Client: The site on this STAS/SEC14 domain-containing protein from Thermonema sets exposed hydrophobic side chains beside several acidic ones. How does a minibinder cover the greasy patch while accommodating those charges?

The target sequence is: MEKLAENRFMEMWYDYPNETIHFLYKPGVTAEMTDEDFKENLNLYADWAERLQAKRLFVDNRHMQFTISPELQKWVATDIYTRINTIEEIAILLSSDVFAEVATEQALEEIIQVKHLIRVHYFDNKEEAFAWLQGSNSTSAP

The starting binder is: GVEEELEEAAEALEDHERRSRNLTPRERKIIRRMVAQLRDPNIPPPELKVAVARKYLERLKARD

Structure prediction before any mutation:
Amino acid sequence: MEKLAENRFMEMWYDYPNETIHFLYKPGVTAEMTDEDFKENLNLYADWAERLQAKRLFVDNRHMQFTISPELQKWVATDIYTRINTIEEIAILLSSDVFAEVATEQALEEIIQVKHLIRVHYFDNKEEAFAWLQGSNSTSAP
Amino acid sequence: GVEEELEEAAEALEDHERRSRNLTPRERKIIRRMVAQLRDPNIPPPELKVAVARKYLERLKARD
């Protein structure tokens, strides 16, 4: 994979064969994130998703301890996902912090309201998430 | 105050868990974990957690 971006809180990588952005939150630091840091991260993601015409997003939320406010949840849908037209599937590796987990799910529910065709799945382990992103979600397909 | 809002949100989640017949095992686990944190005075920020918890409860109620 090729590294796209990195800051205090996250790394972003691109898997070219699978057209998948990997967004990875770093351990030990995300409780210190502000709303402005979260917005910066999402703008970087949107910029790269547009540039690369990415089809899939994997988010490693295992170390995510920032709680996305209801206002930020709406902001993601209205300001980020209105810019991105190519994402078809999102896989989330769940946080151990219940409020970070629930707030993330609430944000994705807002996204689906504006992008009805995006398929979202949540996972407890990386191997299942990667299998699903690489086509194993076709268990209901031909 | 904020302590009252935290307890009100925790009690509302518990009441819904007790009364609802449409919760999955995962949703029941989420409710219990959220209630535990709402009652833990060392886990900031409390206003944001109240807002997230109330939004979660609202969605569960709308499904019932």

Consultant: It uses its second and third helices. Binder Met34, Leu38, Val52 and Tyr56 cover the patch formed by target Val98, Phe99 and Val102, while binder Arg26, Arg33, Lys55 and Arg59 pair with surrounding glutamates. The binder has 64 residues, so any higher number belongs to the target. All structures and binding effects here are computed rather than measured.

Client: What does R26S do in helix 2?

Consultant: The mutant is predicted to bind about as well as the start, which remains the running best. Arg26 forms salt bridges with target Glu101 and Glu105, whereas serine makes no lasting contact. Those bridges apparently add little, perhaps because water competes for the charges.

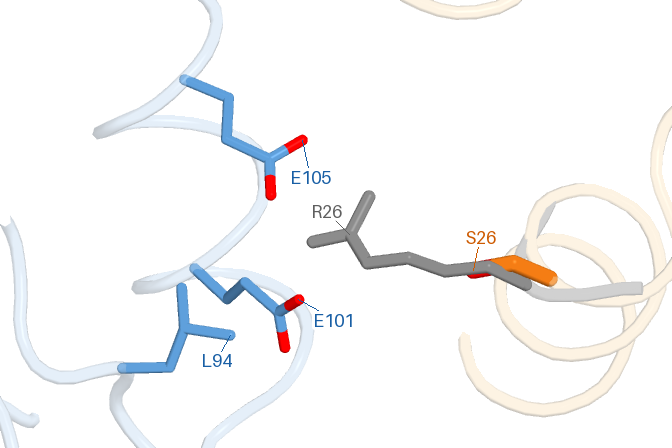
R26S is shown with the old side chain in gray, the new one in orange, and target Leu94, Glu101 and Glu105 in blue. These views use one predicted model apiece and draw its polar contacts as dashes; some don't hold up in repeat predictions, and the text doesn't count them.

Client: How about K49I+V52F in helix 3?

Consultant: The modelled interaction gets much weaker. Ile49 touches target Phe99 as lysine does. Phe52 keeps valine's contacts with Phe99, Val102 and Ala103 and reaches Thr67, but loses the backbone hydrogen bond to Gln106. Binder Leu48 and Ala51 also let go of Ser69 and Pro70. The ring may wedge the helix away, though neither substitution is tested alone.

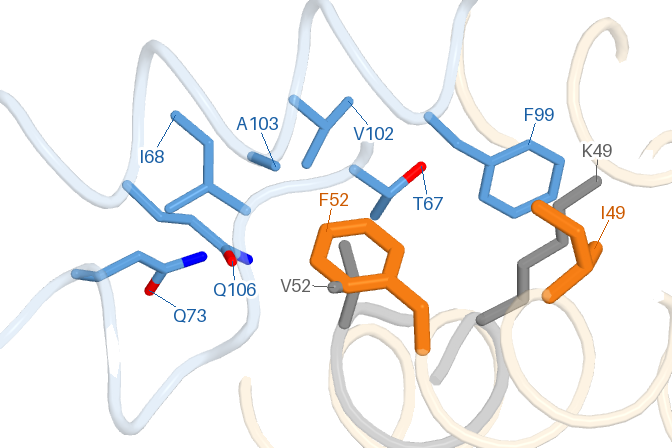
K49I+V52F is shown with target residues including Thr67, Phe99, Val102, Ala103 and Gln106.

Client: And M34F, facing the hydrophobic patch?

Consultant: It is inferior to the running best by the score. Phenylalanine meets the same target residues as methionine, Val98, Phe99 and Val102. However, binder Val52 loses its contact with Val102 as Ile30 gains one. A rigid ring probably fits this shared space less comfortably than a flexible chain.

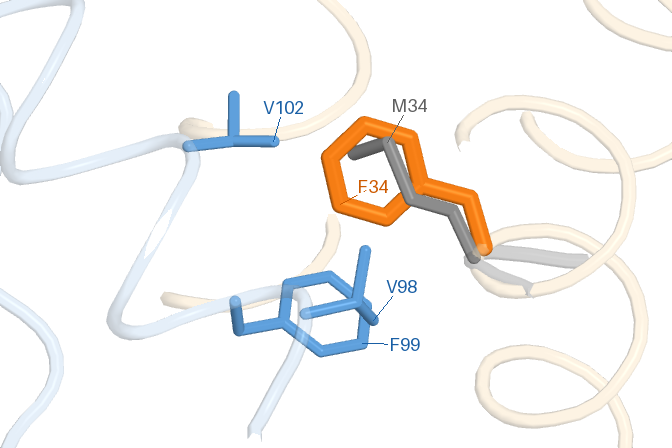
M34F is shown beside target Val98, Phe99 and Val102.

Client: What happens with R26G+I30F, both in helix 2?

Consultant: Predicted binding is far worse. Phe30 rests against target Val98 and Val102, which isoleucine only grazes, but Gly26 gives up arginine's salt bridges and binder Arg33 loses its own to Glu101. Since serine is tolerated at position 26, likelier causes are glycine loosening the helix or the ring disturbing Arg33.

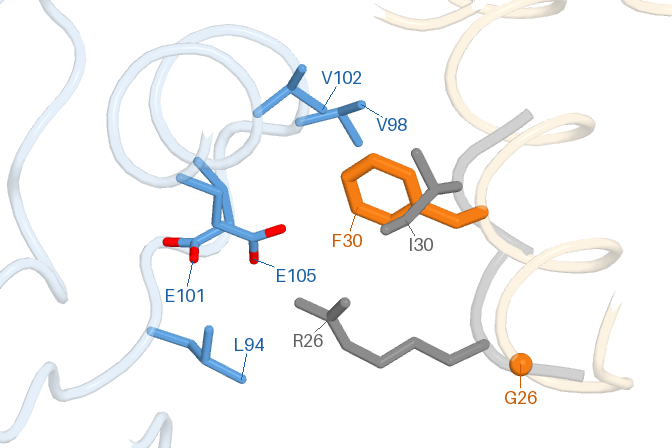
R26G+I30F is shown with target Leu94, Val98, Glu101, Val102 and Glu105.

Client: What about I30T alone?

Consultant: The modelled interaction is essentially unchanged, and the start stays the running best. Threonine, like isoleucine, merely brushes target Val98, Glu101 and Val102. So little contact may explain why a small polar group is tolerated.

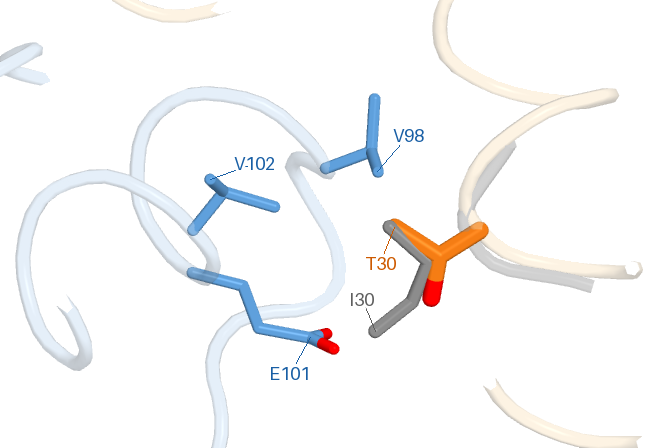
I30T is shown near target Val98, Glu101 and Val102.

Client: How does V2I+A53L fare, in helices 1 and 3?

Consultant: This mutant is superior by the score and becomes the running best, so both substitutions carry forward. Neither new residue holds a target contact, although the old Ala53 skims Phe99. Elsewhere, binder Pro44 settles against Thr67 and Phe99, while Val52 leaves Ala103. An indirect adjustment is possible, but the contacts do not clearly explain the gain.

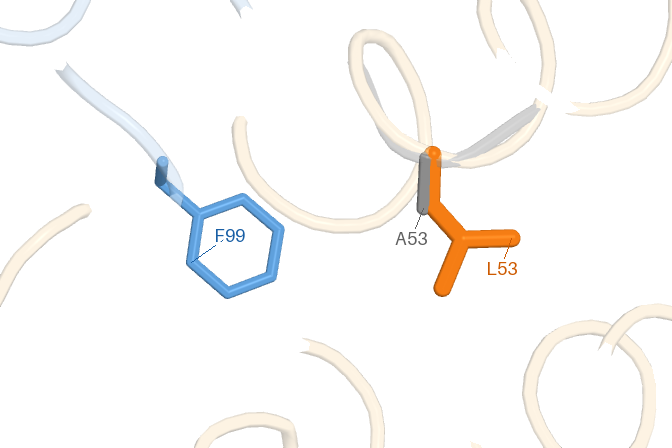
A53L is shown with target Phe99.

Client: On that background, what does K55Y do?

Consultant: It makes the modelled interaction far weaker. From helix 3, Lys55 lies along target Pro70 and Gln106, hydrogen bonds to Gln73 and forms a salt bridge with Glu110. Tyrosine keeps the Gln106 contact and hydrogen bonds to Glu110, but loses the rest. This spot seems to suit a slender chain with a positive tip.

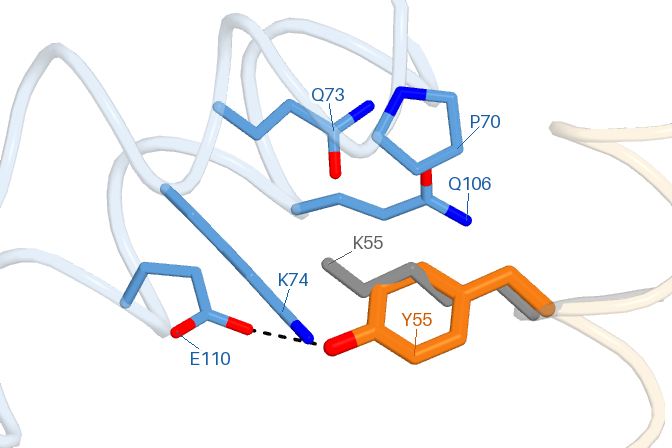
K55Y is shown among target Pro70, Gln73, Lys74, Gln106 and Glu110.

Client: And replacing two helix 2 arginines, with R26L+R33Q?

Consultant: That pair is predicted to bind much worse. Leu26 loses the bridges to target Glu101 and Glu105. Gln33 still touches Val98, but lacks arginine's bridge to Glu101 and hydrogen bond to the Ser96 backbone. Given R26S, position 33 is the likelier cause, although removing both partners of Glu101 may compound the cost.

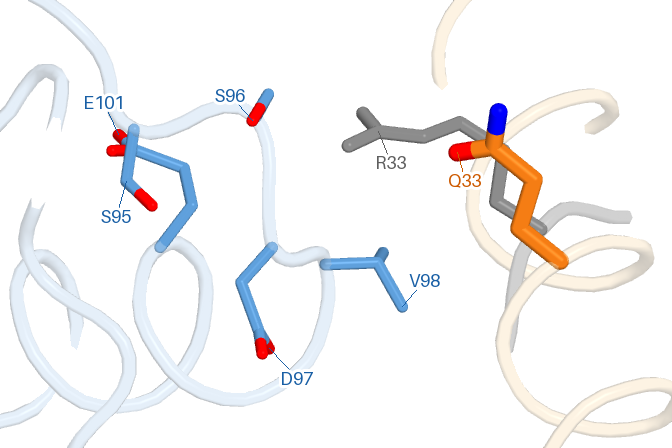
R33Q is shown with target Ser95, Ser96, Asp97, Val98 and Glu101.

Client: What comes of R33A+M34D?

Consultant: By the score it is far inferior. The binder cannot be placed reliably, so its new contacts are unknown. Chemically, alanine cannot reproduce the polar bonds of Arg33, and aspartate would put a negative charge where Met34 covers target Val98, Phe99 and Val102. Either could be costly.

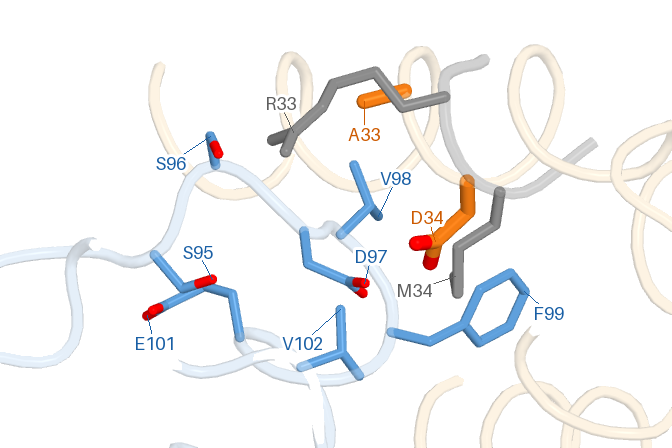
R33A+M34D is shown with target residues including Ser96, Val98, Phe99, Glu101 and Val102.

Client: How does R26E+K49Y compare with the running best?

Consultant: The modelled interaction gets weaker. Glu26 cannot pair with target Glu101 and Glu105 as arginine does, and may repel them. Tyr49 preserves lysine's contact with Phe99, but binder Pro44 comes away from Thr67 and Phe99, and Gln37 from Val98. The two substitutions' effects cannot be separated here.

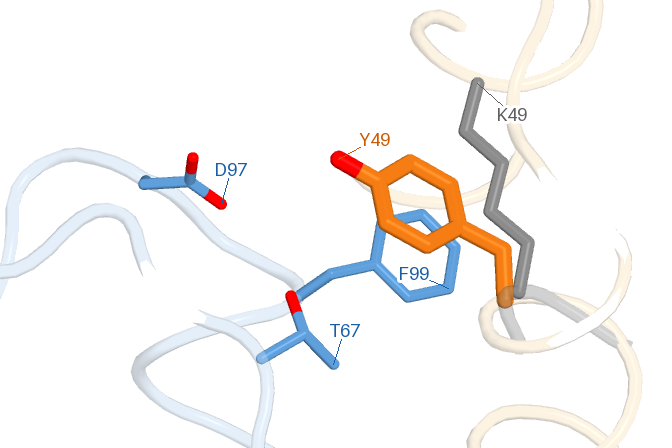
K49Y is shown beside target Thr67, Asp97 and Phe99.

Client: Suppose helix 2 takes two aromatic rings, I30F+R33F?

Consultant: The prediction is much worse binding. Phe30 presses against target Glu101, Val102 and Glu105, which isoleucine hardly reaches. Phe33 keeps the Val98 contact but loses arginine's bonds to Ser96 and Glu101. Placing rings beside carboxylates while removing a positive partner plausibly costs more than the added packing returns.

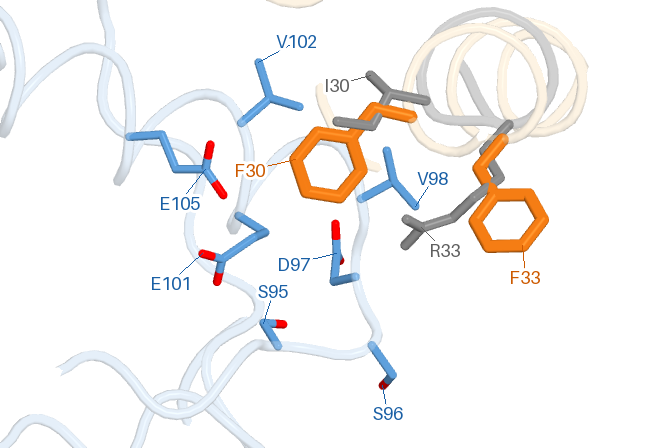
I30F+R33F is shown with target residues including Ser96, Val98, Glu101, Val102 and Glu105.

Client: What is the result for R26H+Y56S?

Consultant: It is far inferior by the score. His26 only grazes target Glu105, with arginine's bridges gone. In helix 3, Ser56 gains a hydrogen bond to Gln106 but gives up tyrosine's cover of Val102. Because those bridges are dispensable in R26S, I suspect the lost ring, though this pair does not prove it.

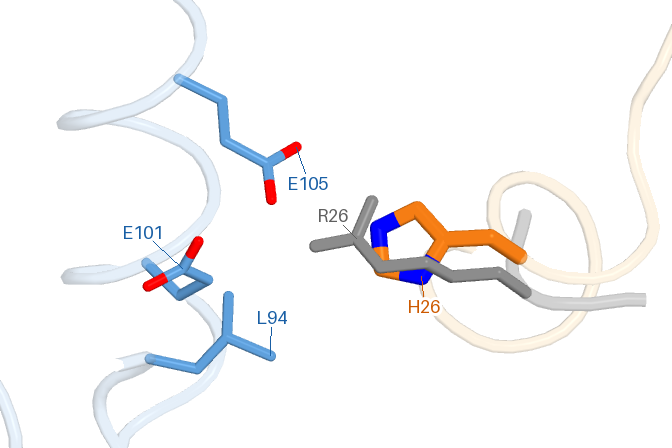
R26H is shown near target Leu94, Glu101 and Glu105.

Client: And I30M+V52S?

Consultant: Here the modelled interaction gets much weaker. Met30 makes fuller contact than isoleucine with target Val98, Glu101 and Val102. Ser52 retains the backbone hydrogen bond to Gln106 but loses valine's hold on Phe99 and Val102, and binder Pro44 disengages too. That lost hydrophobic cover may outweigh the gains, which include a bridge from binder Lys49 to Asp97.

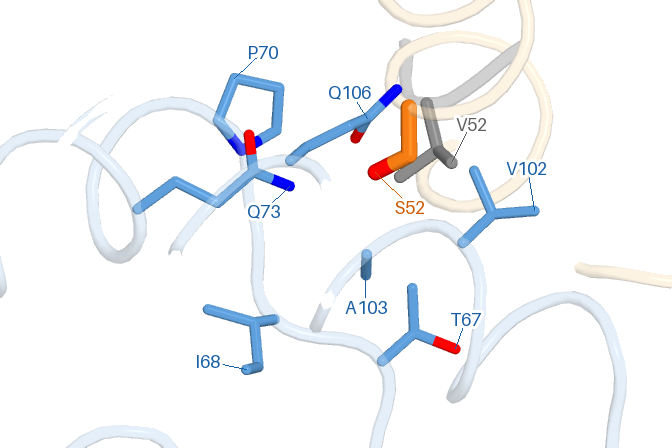
V52S is shown with target residues including Pro70, Val102, Ala103 and Gln106.

Client: What does Q37N+K49E give?

Consultant: A mutant predicted to bind far worse. In helix 2, the shorter Asn37 keeps glutamine's contact with target Phe99 but loses Val98. Glu49 still touches Phe99, while binder Pro44 loses its contacts. Reversing the charge at position 49 near target Asp97 could be unfavorable, but its share is uncertain.

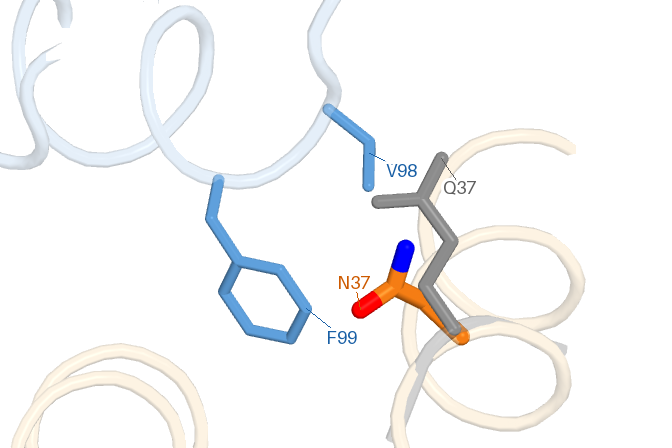
Q37N is shown beside target Val98 and Phe99.

Client: How about Q37R+P45L?

Consultant: The modelled interaction gets stronger, and both substitutions join the running best. Arg37 keeps the contact with target Phe99 and trades the one with Val98 for a salt bridge to Asp97. Loop position 45 has no stable target contact before or after. Binder Pro44 disengages, while Lys49 gains Thr67 and Val52 regains Ala103. The new charge pair is an appealing explanation, but a change in the loop may contribute.

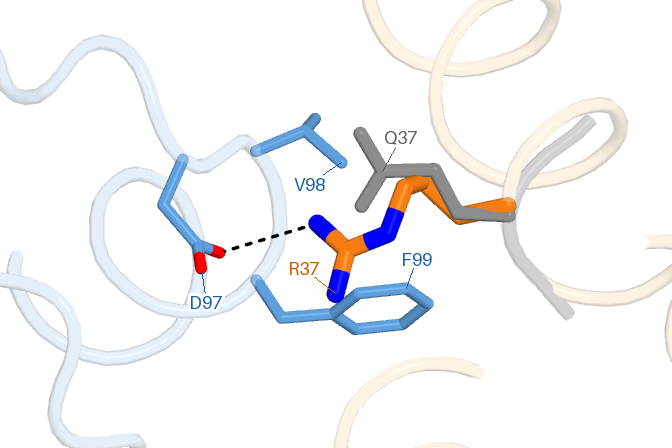
Q37R is shown with target Asp97, Val98 and Phe99.

Client: What if L53A then restores the original alanine?

Consultant: It is predicted to bind better and becomes the running best. Both side chains only skim target Phe99, so the contacts do not explain the difference. Leucine arrived in a favorable pair, yet alanine is preferred in this background, which shows why a pair's gain cannot be credited to each member.

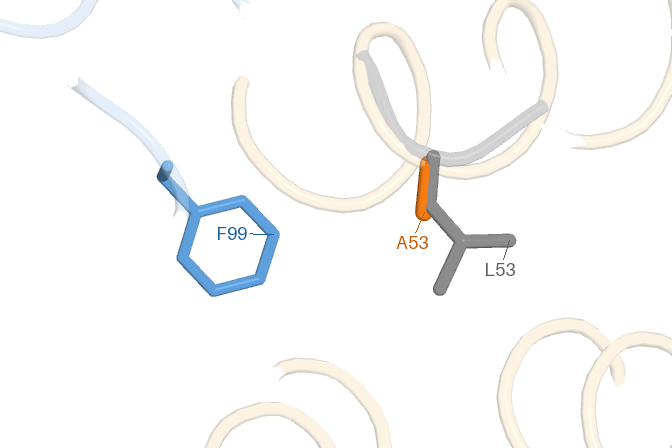
L53A is shown near target Phe99.

Client: And K55S, in helix 3?

Consultant: That mutant is inferior by the score and is not kept. Serine just brushes target Gln106, losing lysine's contacts with Pro70, Gln73 and Glu110. Together with K55Y, this suggests that the position needs lysine's combination of reach and charge.

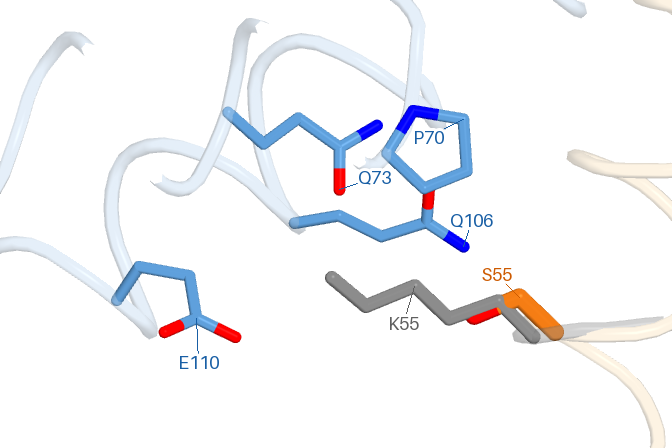
K55S is shown among target Pro70, Gln73, Gln106 and Glu110.

Client: Which design is best overall?

Consultant: The one carrying V2I+Q37R+P45L, with position 53 back to alanine. It is predicted to bind far better than the start, and its interface is modelled with confidence.

Its sequence is: GIEEELEEAAEALEDHERRSRNLTPRERKIIRRMVARLRDPNIPLPELKVAVARKYLERLKARD

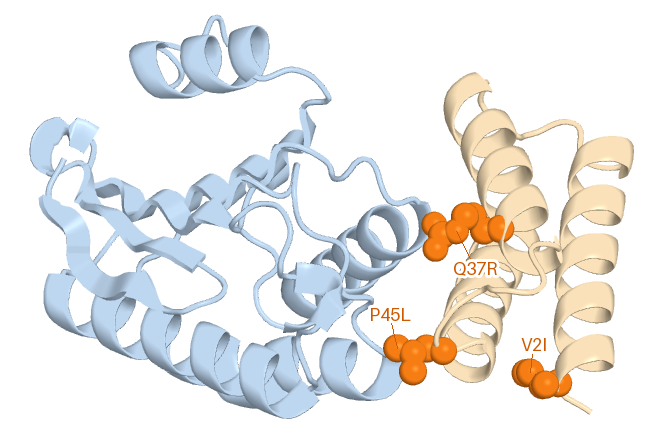
The final complex is shown with the target in pale blue, the binder in pale orange, and the V2I+Q37R+P45L side chains as orange spheres.

Client: So what does this target want from a binder?

Consultant: The predictions favor a closely fitted hydrophobic center with a positive rim. In the center, binder Met34, Leu38, Val52 and Tyr56 cover target Val98, Phe99 and Val102. Flexible methionine is preferred over phenylalanine at position 34, while paired substitutions suggest keeping a compact hydrophobic residue at 52 and a ring at 56.

At the rim, they favor long, positive side chains that both lie against the target and reach a carboxylate: binder Arg33 to Glu101, Arg37 to Asp97 and Lys55 to Glu110. Lys55 has the cleanest evidence, and Arg59 pairs similarly with Glu109 but is untested. Some contacts appear dispensable, since position 26 accepts serine and position 30 accepts threonine.

The predictions argue against shortening Lys55 or making it aromatic. Less certainly, because the substitutions come in pairs, they discourage bulky rings at binder positions 30, 33 and 52, small polar residues over the hydrophobic patch, and negative charges facing this already acidic surface.